The target was a YokE-like PH domain-containing protein from Mesoplasma.

Target sequence: MIFDLEKMLYLIVGSIDNEPWLLLLTDQRIIMIQKETEMGSFIQQYGLEEVNDLKLDSFGKIAALTFIFENKSLIKVDYLSLKQANEFGRLLVEAIENWTNKLDQFLV

Starting antibody Fv, numbered sequentially along each chain: VH: QVQLVQSGSELKKPGASVKVSCKASGYPFTKFAMHWVRQAPGQGLEWMGWIDTKTGEPTYADDFKGRFVFSLDTSVSTAYLQISSLKAEDTAVYYCARSTGLETIIAYWGQGTLVTVSS VL: DIVMTQSPLSLPVTPGEPASISCKSSQSLKDEDGDSQYLAWYLQKPGQSPQLLIYWVMTRRSGVPDRFSGSGSGTDFTLKISRVEAEDVGVYYCKQSYLGQAFGQGTKLEIK

Modelled complex:
């Protein structure tokens, strides 16, 4: 029996290249959504397996997250609350670990 | 679950070489970087460097450039540390350690391999 | 190379009392994006391999009791234990991964 439901874990709002973006963490991927432009909405998605590292920087209560992916691409998300950036990152670490454990169970 | 099982202790003479193995299991080996950490008797932890398990590219801390070589055999999910021209000061416990999903954060440690270099 | 200097090197504590361990870097862990959070804390209990307690200065690894907390920025970082328990005995290491990677020399926490 296979349960195919994706679970939403955390949602934050930040800035990429001075534009507002919604970042959604699930138990399978990271979904980045930019809404409300004259040219329409943009959606980018990255599987948890694509994440190599995450850099967290702070300036007071404001933080930046820099995602480092397998293909060496970087995405910097600015103007995050430090508390939310920490929680997003903590949940990402846990999600990556849980995802790899789940994969091992299916491959046995 | 995640396991890092290292080879047994070694007793060597100065000038010899040693190769420590670290067999990983319970996870996709090439998804997580492997670190090497030294602990001399009664001393603290020293980060020796790490190896990218996808590419095999090693990075060494400055004090470990030269006689220390990291390598992999991905077909058996094993990382290796080779030390050449052993000196008495190389006597230590050597740990392999795996990162979390974030490659600079060490989360899982092998049991350690004692290498004793004595004349 | 960034050198991490811990103090004190030995910390005897009465059970139930707080403990505080300092870690100072030889260079500021800052860049143009702000204070880098690439600072972690490890505990090595007697006869065991080290274990991760805290990463990103203040983020507890899953399963680590909330009596452990981390703080700091720039060059000055602190690990606090609000109430020390017997199981907390061991050597605590900070580790930076901002420029290269390096451990502090360790702080031995003992019950007096």
């Amino acid at each position: 029996m296979i349960f195919d439901l994706e679970k939403m874990l955390y949602l934050i709002v930040g800035s990429i290249d001075n534009e507002p973006w919604l970042l959604l963490l699930t138990d399978q991927r990271i979904i980045m959504i930019q809404k409300e432009t004259e040219m329409g909405s943009f959606i980018q998605q990255y599987g948890l397996e694509e994440v190599n590292d995450l850099k967290l920087d702070s300036f007071g209560k404001i933080a930046a997250l820099t995602f480092i992916f397998e293909n060496k691409s970087l995405i910097k998300v600015d103007y995050l609350s430090l508390k939310q950036a920490n929680e997003f990152g903590r949940l990402l670490v846990e999600a990556i670990e849980n995802w790899t454990n789940k994969l091992d169970q299916f491959l046995v | 679950q995640v396991q890092l099982v290292q080879s047994g202790s070694e007793l060597k003479k100065p000038g010899a070489s040693v190769k420590v193995s670290c067999k990983a299991s319970g996870y996709p080996f090439t998804k997580f970087a492997m670190h090497w950490v030294r602990q001399a008797p009664g001393q603290g932890l020293e980060w020796m460097g790490w190896i990218d398990t996808k590419t095999g590219e090693p990075t060494y801390a400055d004090d470990f450039k030269g006689r220390f070589v990291f390598s992999l055999d991905t077909s058996v999910s094993t990382a290796y540390l080779q030390i050449s021209s052993l000196k008495a000061e190389d006597t230590a416990v050597y740990y392999c350690a795996r990162s979390t999903g974030l490659e600079t954060i060490i989360a899982y440690w092998g049991q350690g391999t004692l290498v004793t270099v004595s004349s | 190379d960034i050198v991490m200097t811990q103090s004190p090197l030995s910390l005897p504590v009465t059970p139930g009392e707080p403990a505080s361990i300092s870690c100072k870097s030889s260079q500021s862990l800052k860049d143009e994006d702000g204070d880098s959070q690439y600072l972690a804390w490890y505990l090595q209990k007697p006869g065991q391999s080290p274990q991760l307690l805290i990463y990103w200065v203040m983020t507890r690894r899953s399963g680590v009791p909330d009596r452990f907390s981390g703080s700091g920025s720039g060059t000055d970082f602190t690990l606090k234990i609000s109430r020390v328990e017997a199981e907390d005995v061991g050597v605590y290491y900070c580790k930076q991964s901002y420029l290269g990677q390096a451990f502090g020399q360790g702080t031995k926490l003992e019950i007096k």

All structures and binding changes reported here were computed, not measured.

## Round 1: VH K31H, VL T59H

VH Lys31 lay against target Glu49, while VL Thr59 hydrogen-bonded to target Asn86 and touched Arg90. The binder with both substitutions was predicted to underperform the starting design by a wide margin and was dropped. The histidines kept these partners, and VH His31 added target Trp99, but VH Thr100 lost target Val93. Weaker positive charge near Glu49 or a poorly fitting ring may have been responsible.

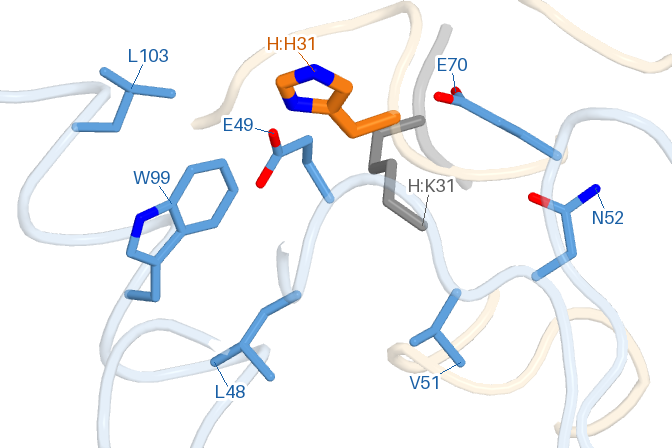
VH K31H near target Glu49 and Trp99, with the old side chain gray, the new one orange and target residues blue. Throughout, dashed lines are the polar contacts of just the one model drawn; only those that persist from model to model count as bonds in the text.

## Round 2: VH R98Y, VL G34L

VH Arg98 formed a salt bridge with target Glu97, and VL Gly34 grazed target Asp57 and Ser58. All told, the variant was predicted to bind more weakly and was rejected. VH Tyr98 found no stable partner, and VL Leu34 met Asp57. Losing the bridge was a plausible cause, even though VL Arg61 formed another with Glu97.

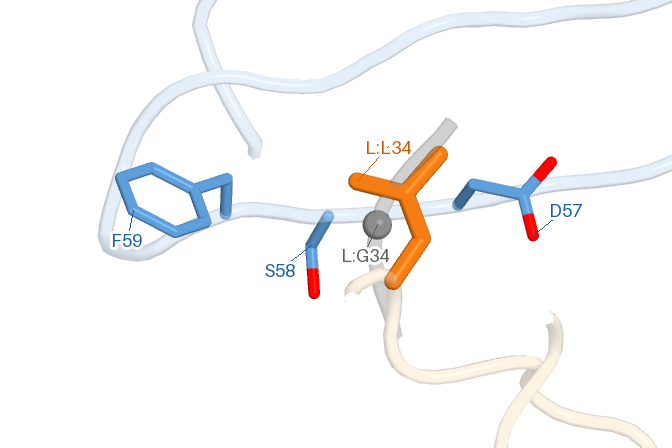
VL G34L beside target Asp57, Ser58 and Phe59.

## Round 3: VH P28G, VL D35N

VH Pro28 rested against target Thr100, and VL Asp35 hydrogen-bonded to target Ser58, backbone to backbone. The variant showed poorer predicted binding, so the starting design remained the current lead. VL Asn35 kept the bond, whereas VH Gly28 only skimmed the helix, suggesting a cost from lost packing or greater loop flexibility.

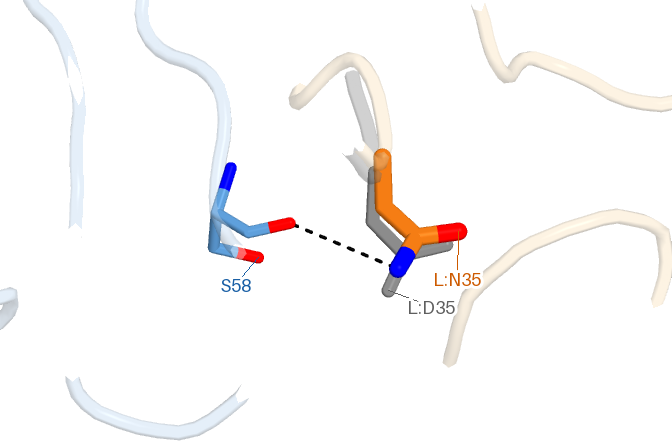
VL D35N beside target Ser58.

## Round 4: VL L29F, VL R60L

Neither VL Leu29 nor VL Arg60 made lasting contact with the target. Predicted binding improved, and the variant became the current lead. The new side chains also stayed off the target, but VL Ser36 gained a hydrogen bond to target Asp57, and VL Arg61 a salt bridge to target Glu97. Any benefit was probably indirect, perhaps through loop positioning.

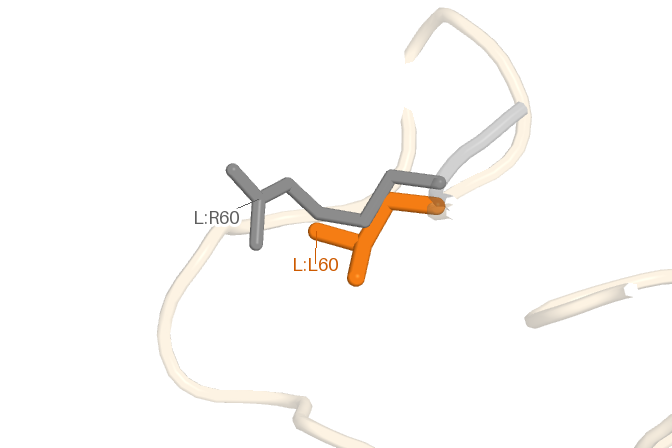
VL R60L, with no target residue near enough to be drawn.

## Round 5: VH P28L, VL D35E

In the current lead, VH Pro28 touched target Thr100 and Asp104, and VL Asp35 retained its backbone bond to target Ser58. The pair appeared neutral in the predictions and was not adopted. VH Leu28 made only glancing contacts. VL Glu35 preserved the bond, as expected for an interaction requiring no particular side chain.

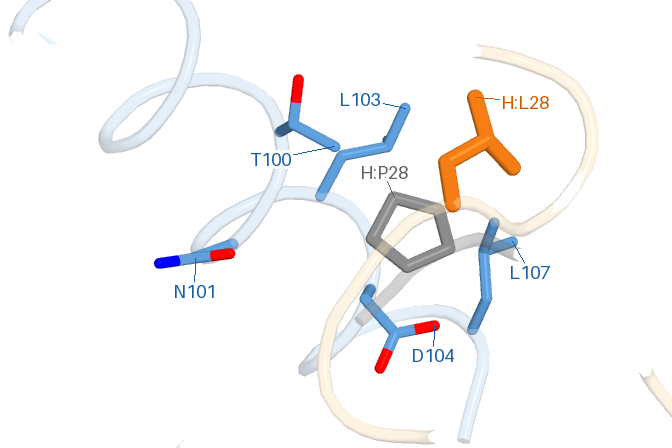
VH P28L near target Thr100, Asp104 and Leu107.

## Round 6: VL D31N, VL Q37R

VL Asp31 formed a salt bridge with target Lys55 but sat near the like-charged Asp57. VL Gln37 hydrogen-bonded to target Ser58 and the Leu56 backbone. The binder with both substitutions roughly matched the current lead in predicted binding and was set aside. VL Asn31 traded its bridge for a hydrogen bond to Asp57, while VL Arg37 kept Leu56 and exchanged Ser58 for target Leu82. Gains and losses may have cancelled.

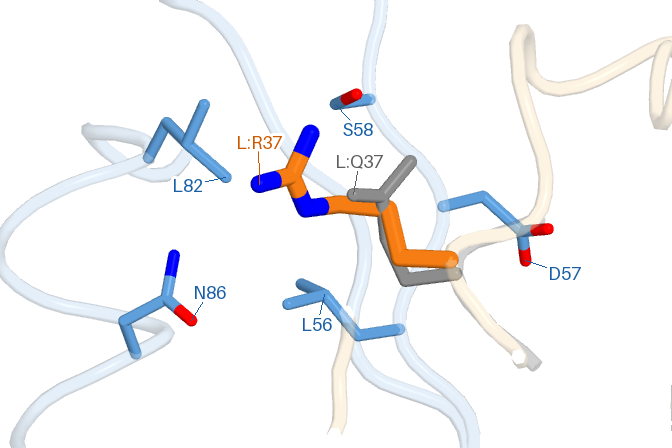
VL Q37R near target Leu56, Ser58 and Leu82.

## Round 7: VH K54G, VL T59I

VH Lys54 formed a salt bridge with target Glu70, and VL Thr59 contacted target Asn86 and Arg90. Overall, the variant was predicted to bind about as well as the current lead, which stayed. VH Gly54 lost the bridge, and VL Ile59 packed against both helix residues without threonine's hydrogen bond. Either those polar contacts mattered little or nonpolar packing compensated.

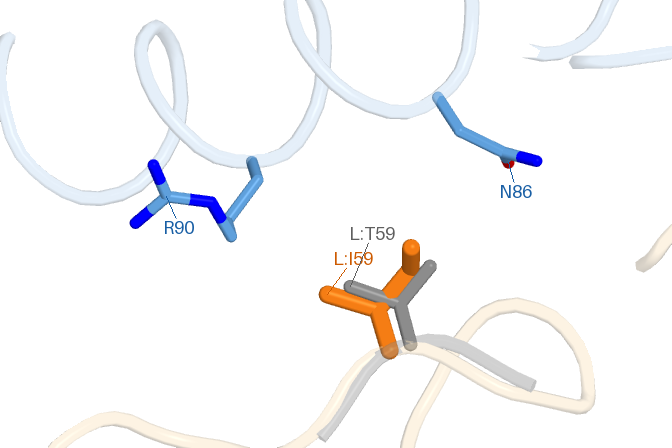
VL T59I beside target Asn86 and Arg90.

## Round 8: VH F32N, VL D31E

VH Phe32 lay against target Glu97 and Thr100, while VL Asp31 paired with target Lys55 near Asp57. The variant showed essentially unchanged predicted binding and was not retained. VL Glu31 kept the salt bridge, and VH Asn32 only brushed Thr100. New contacts from VH Pro28 to target Leu103 and Leu107 may have offset the missing ring.

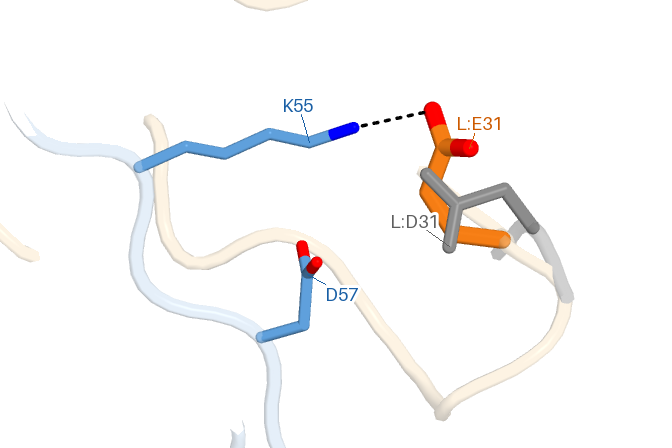
VL D31E beside target Lys55 and Asp57.

## Round 9: VH E103Q, VL Y38E

VH Glu103 bonded to target Asn52 through the backbone but placed its charge near Asp53. VL Tyr38 leaned on target Lys55. Modelled binding improved, making this variant the current lead. VH Gln103 kept its contacts without the repulsion, and VL Glu38 formed a salt bridge with Lys55, which VL Asp31 relinquished. Better charge matching along this strand was the likely reason, although neither substitution was tested alone.

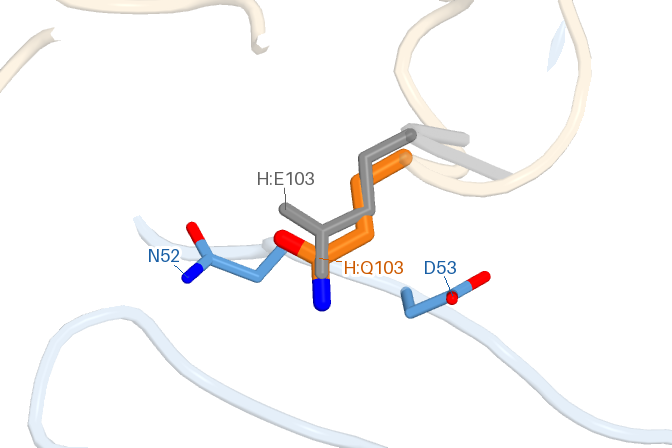
VH E103Q beside target Asn52 and Asp53.

## Round 10: VH E57R, VH L102I

VH Glu57 formed a salt bridge with target Lys72, and VH Leu102 nestled against target Asp53, Leu54 and Val93. The computed effect was roughly neutral, leaving the current lead in place. VH Arg57 had no stable partner, suggesting a dispensable bridge. VH Ile102 lost Val93 but kept the other contacts, and VL Trp56 reached Val93, possibly preserving the hydrophobic cover.

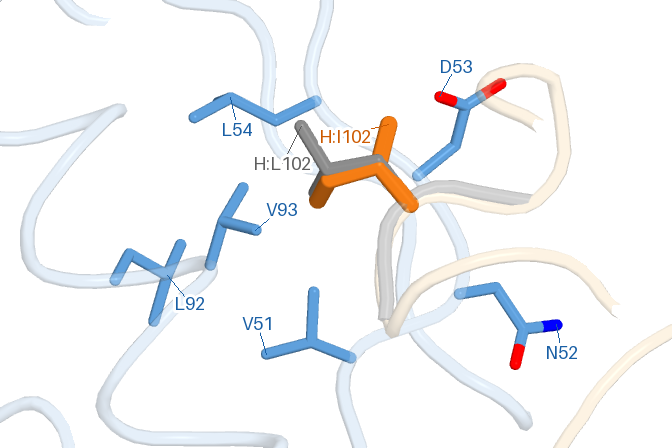
VH L102I near target Asp53, Leu54 and Val93.

## Round 11: VL D33S, VL S36A

VL Asp33 formed a salt bridge with target Lys76 and touched Asp57, while VL Ser36 grazed target Leu56 and Asp57. The binder with these substitutions was predicted to roughly match the current lead and was not kept. Both new residues made only marginal contact. The lost bridge may have been worth little because it held one carboxylate near another.

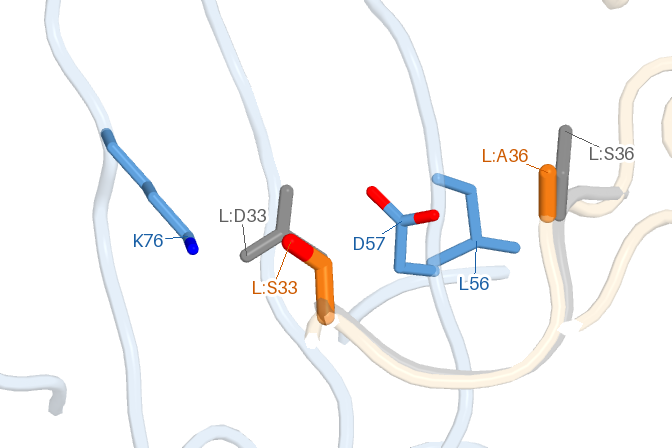
VL D33S and S36A near target Leu56, Asp57 and Lys76.

## Round 12: VH L102Q, VL Y55H

VH Leu102 contacted target Asp53, Leu54 and Val93, and the framework residue VL Tyr55 also covered Val93. Taken together, the substitutions were predicted to weaken binding greatly and were discarded. VH Gln102 exchanged its packing for a hydrogen bond to the Leu54 backbone, and VL His55 scarcely reached Val93. Unlike the isoleucine of round 10, these polar replacements probably left the hydrophobic patch poorly covered.

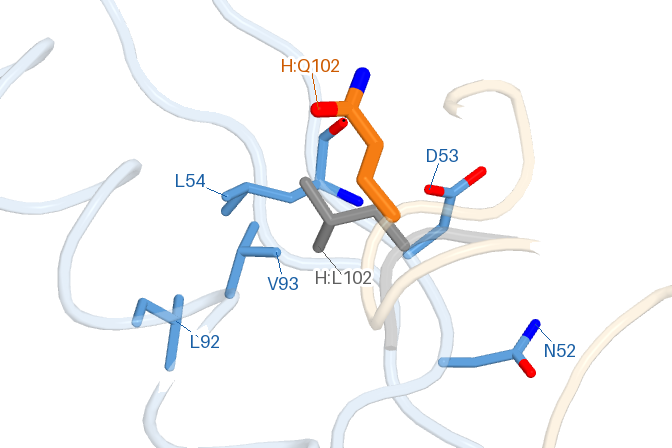
VH L102Q near target Asp53, Leu54 and Val93.

## Round 13: VL D31R, VL Q37N

VL Asp31 now had only an unfavorable approach to target Asp57, and VL Gln37 held target Leu56 and Ser58. The variant showed about the same predicted binding, and the current lead stood. VL Asn37 reproduced glutamine's contacts, and VL Arg31 formed a salt bridge with Asp57. The contacts did not explain why replacing repulsion with attraction brought no clear gain.

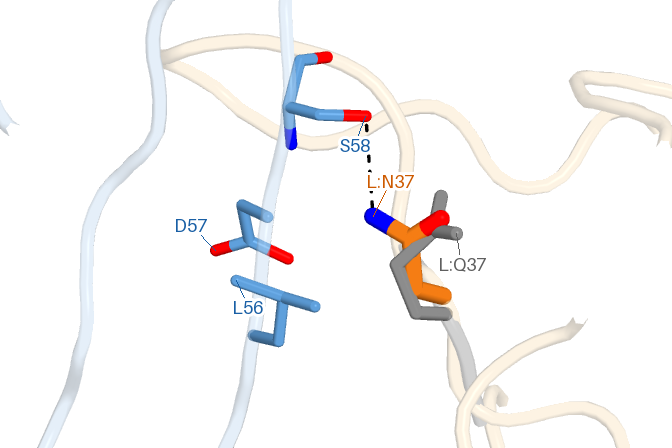
VL Q37N beside target Leu56, Asp57 and Ser58.

## Round 14: VH G26S, VL D35W

VH Gly26 skimmed target Asn101 and Asp104, and VL Asp35 made its backbone bond to target Ser58. Predicted binding held, and neither substitution was carried forward. VH Ser26 remained peripheral. Even the bulky VL Trp35 kept the bond, supporting a mainly backbone role for that position.

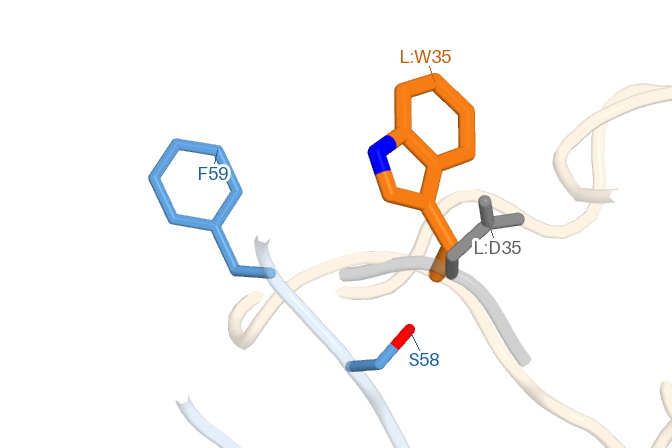
VL D35W beside target Ser58 and Phe59.

## Round 15: VH R98V, VL G34N

VH Arg98 paired with target Glu97, while VL Gly34 lay at the fringe of target Asp57, Ser58 and Phe59. In the predictions, the pair appeared to compromise binding and was rejected. VH Val98 lost the salt bridge, and VL Asn34 pressed against Asp57. As in round 2, the missing bridge was a likely cause, but both rounds also replaced a glycine that the loop may have needed.

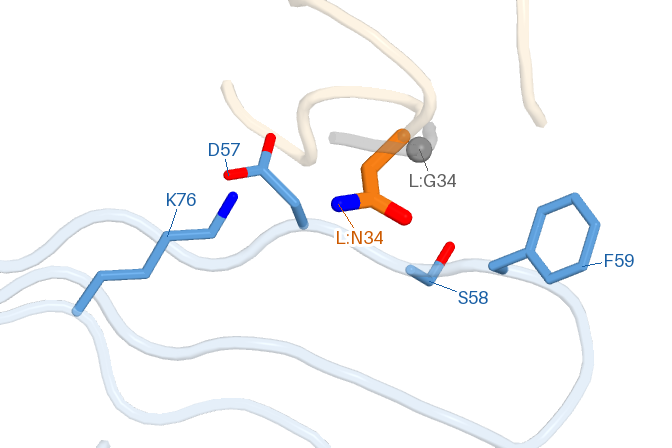
VL G34N near target Asp57, Ser58, Phe59 and Lys76.

## Round 16: VH P28L, VL T59V

VH Pro28 touched target Thr100 and Asp104, and VL Thr59 hydrogen-bonded to target Asn86 beside Arg90. The binder with both substitutions was predicted to outbind the current lead and replaced it. VH Leu28 rested on Thr100, VL Val59 packed against Asn86 and Arg90, and VH Gln103 rearranged its bonds to target Asn52 and Asp53. A compact nonpolar residue may have suited VL position 59. However, leucine and the similar isoleucine had each appeared in a neutral pair (rounds 5 and 7), so credit remained uncertain.

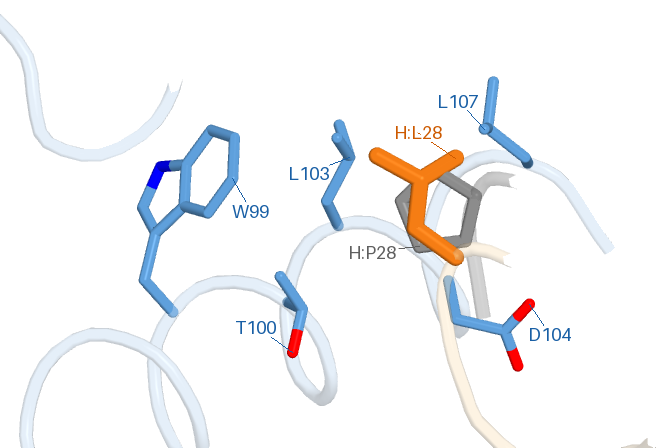
VH P28L near target Thr100, Leu103 and Asp104.

## Final design and target preferences

The round 16 variant was the best overall, with far better predicted binding than the starting design and a confidently modelled interface. It carried VH P28L and E103Q with VL L29F, Y38E, T59V and R60L.

Final sequence: VH: QVQLVQSGSELKKPGASVKVSCKASGYLFTKFAMHWVRQAPGQGLEWMGWIDTKTGEPTYADDFKGRFVFSLDTSVSTAYLQISSLKAEDTAVYYCARSTGLQTIIAYWGQGTLVTVSS VL: DIVMTQSPLSLPVTPGEPASISCKSSQSFKDEDGDSQELAWYLQKPGQSPQLLIYWVMVLRSGVPDRFSGSGSGTDFTLKISRVEAEDVGVYYCKQSYLGQAFGQGTKLEIK

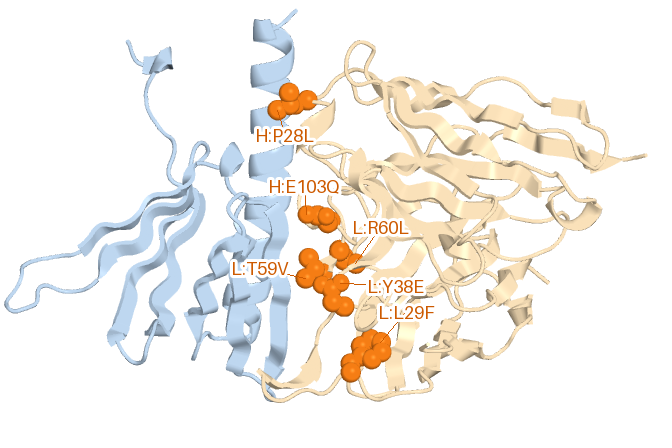
The final complex, with the target pale blue, the binder pale orange and side chains that differ from the start shown as orange spheres.

Because substitutions came in pairs, preferences at single positions remained inferences. The predictions favored hydrophobic cover over target Leu54 and Val93, supplied by leucine or isoleucine at VH 102 and the aromatic VL Tyr55 and Trp56. They also favored keeping VH Arg98 opposite target Glu97, together with VL Gly34. Along the target strand, the preferred combination placed neutral, polar VH Gln103 by Asp53 and acidic VL Glu38 by Lys55.

The backbones of VL 35 and 37 held target Ser58 and Leu56 with varied side chains, and VL 31 tolerated either charge. On the helix, the best model placed valine at VL 59 against target Asn86 and Arg90, and leucine at VH 28 against target Thr100. Salt bridges to target Glu70, Lys72 and Lys76 appeared expendable.

The predictions argued against polar replacements over the hydrophobic patch, replacing VH Arg98 and VL Gly34 together, pairing histidines at VH 31 and VL 59 and, more tentatively, glycine at VH 28.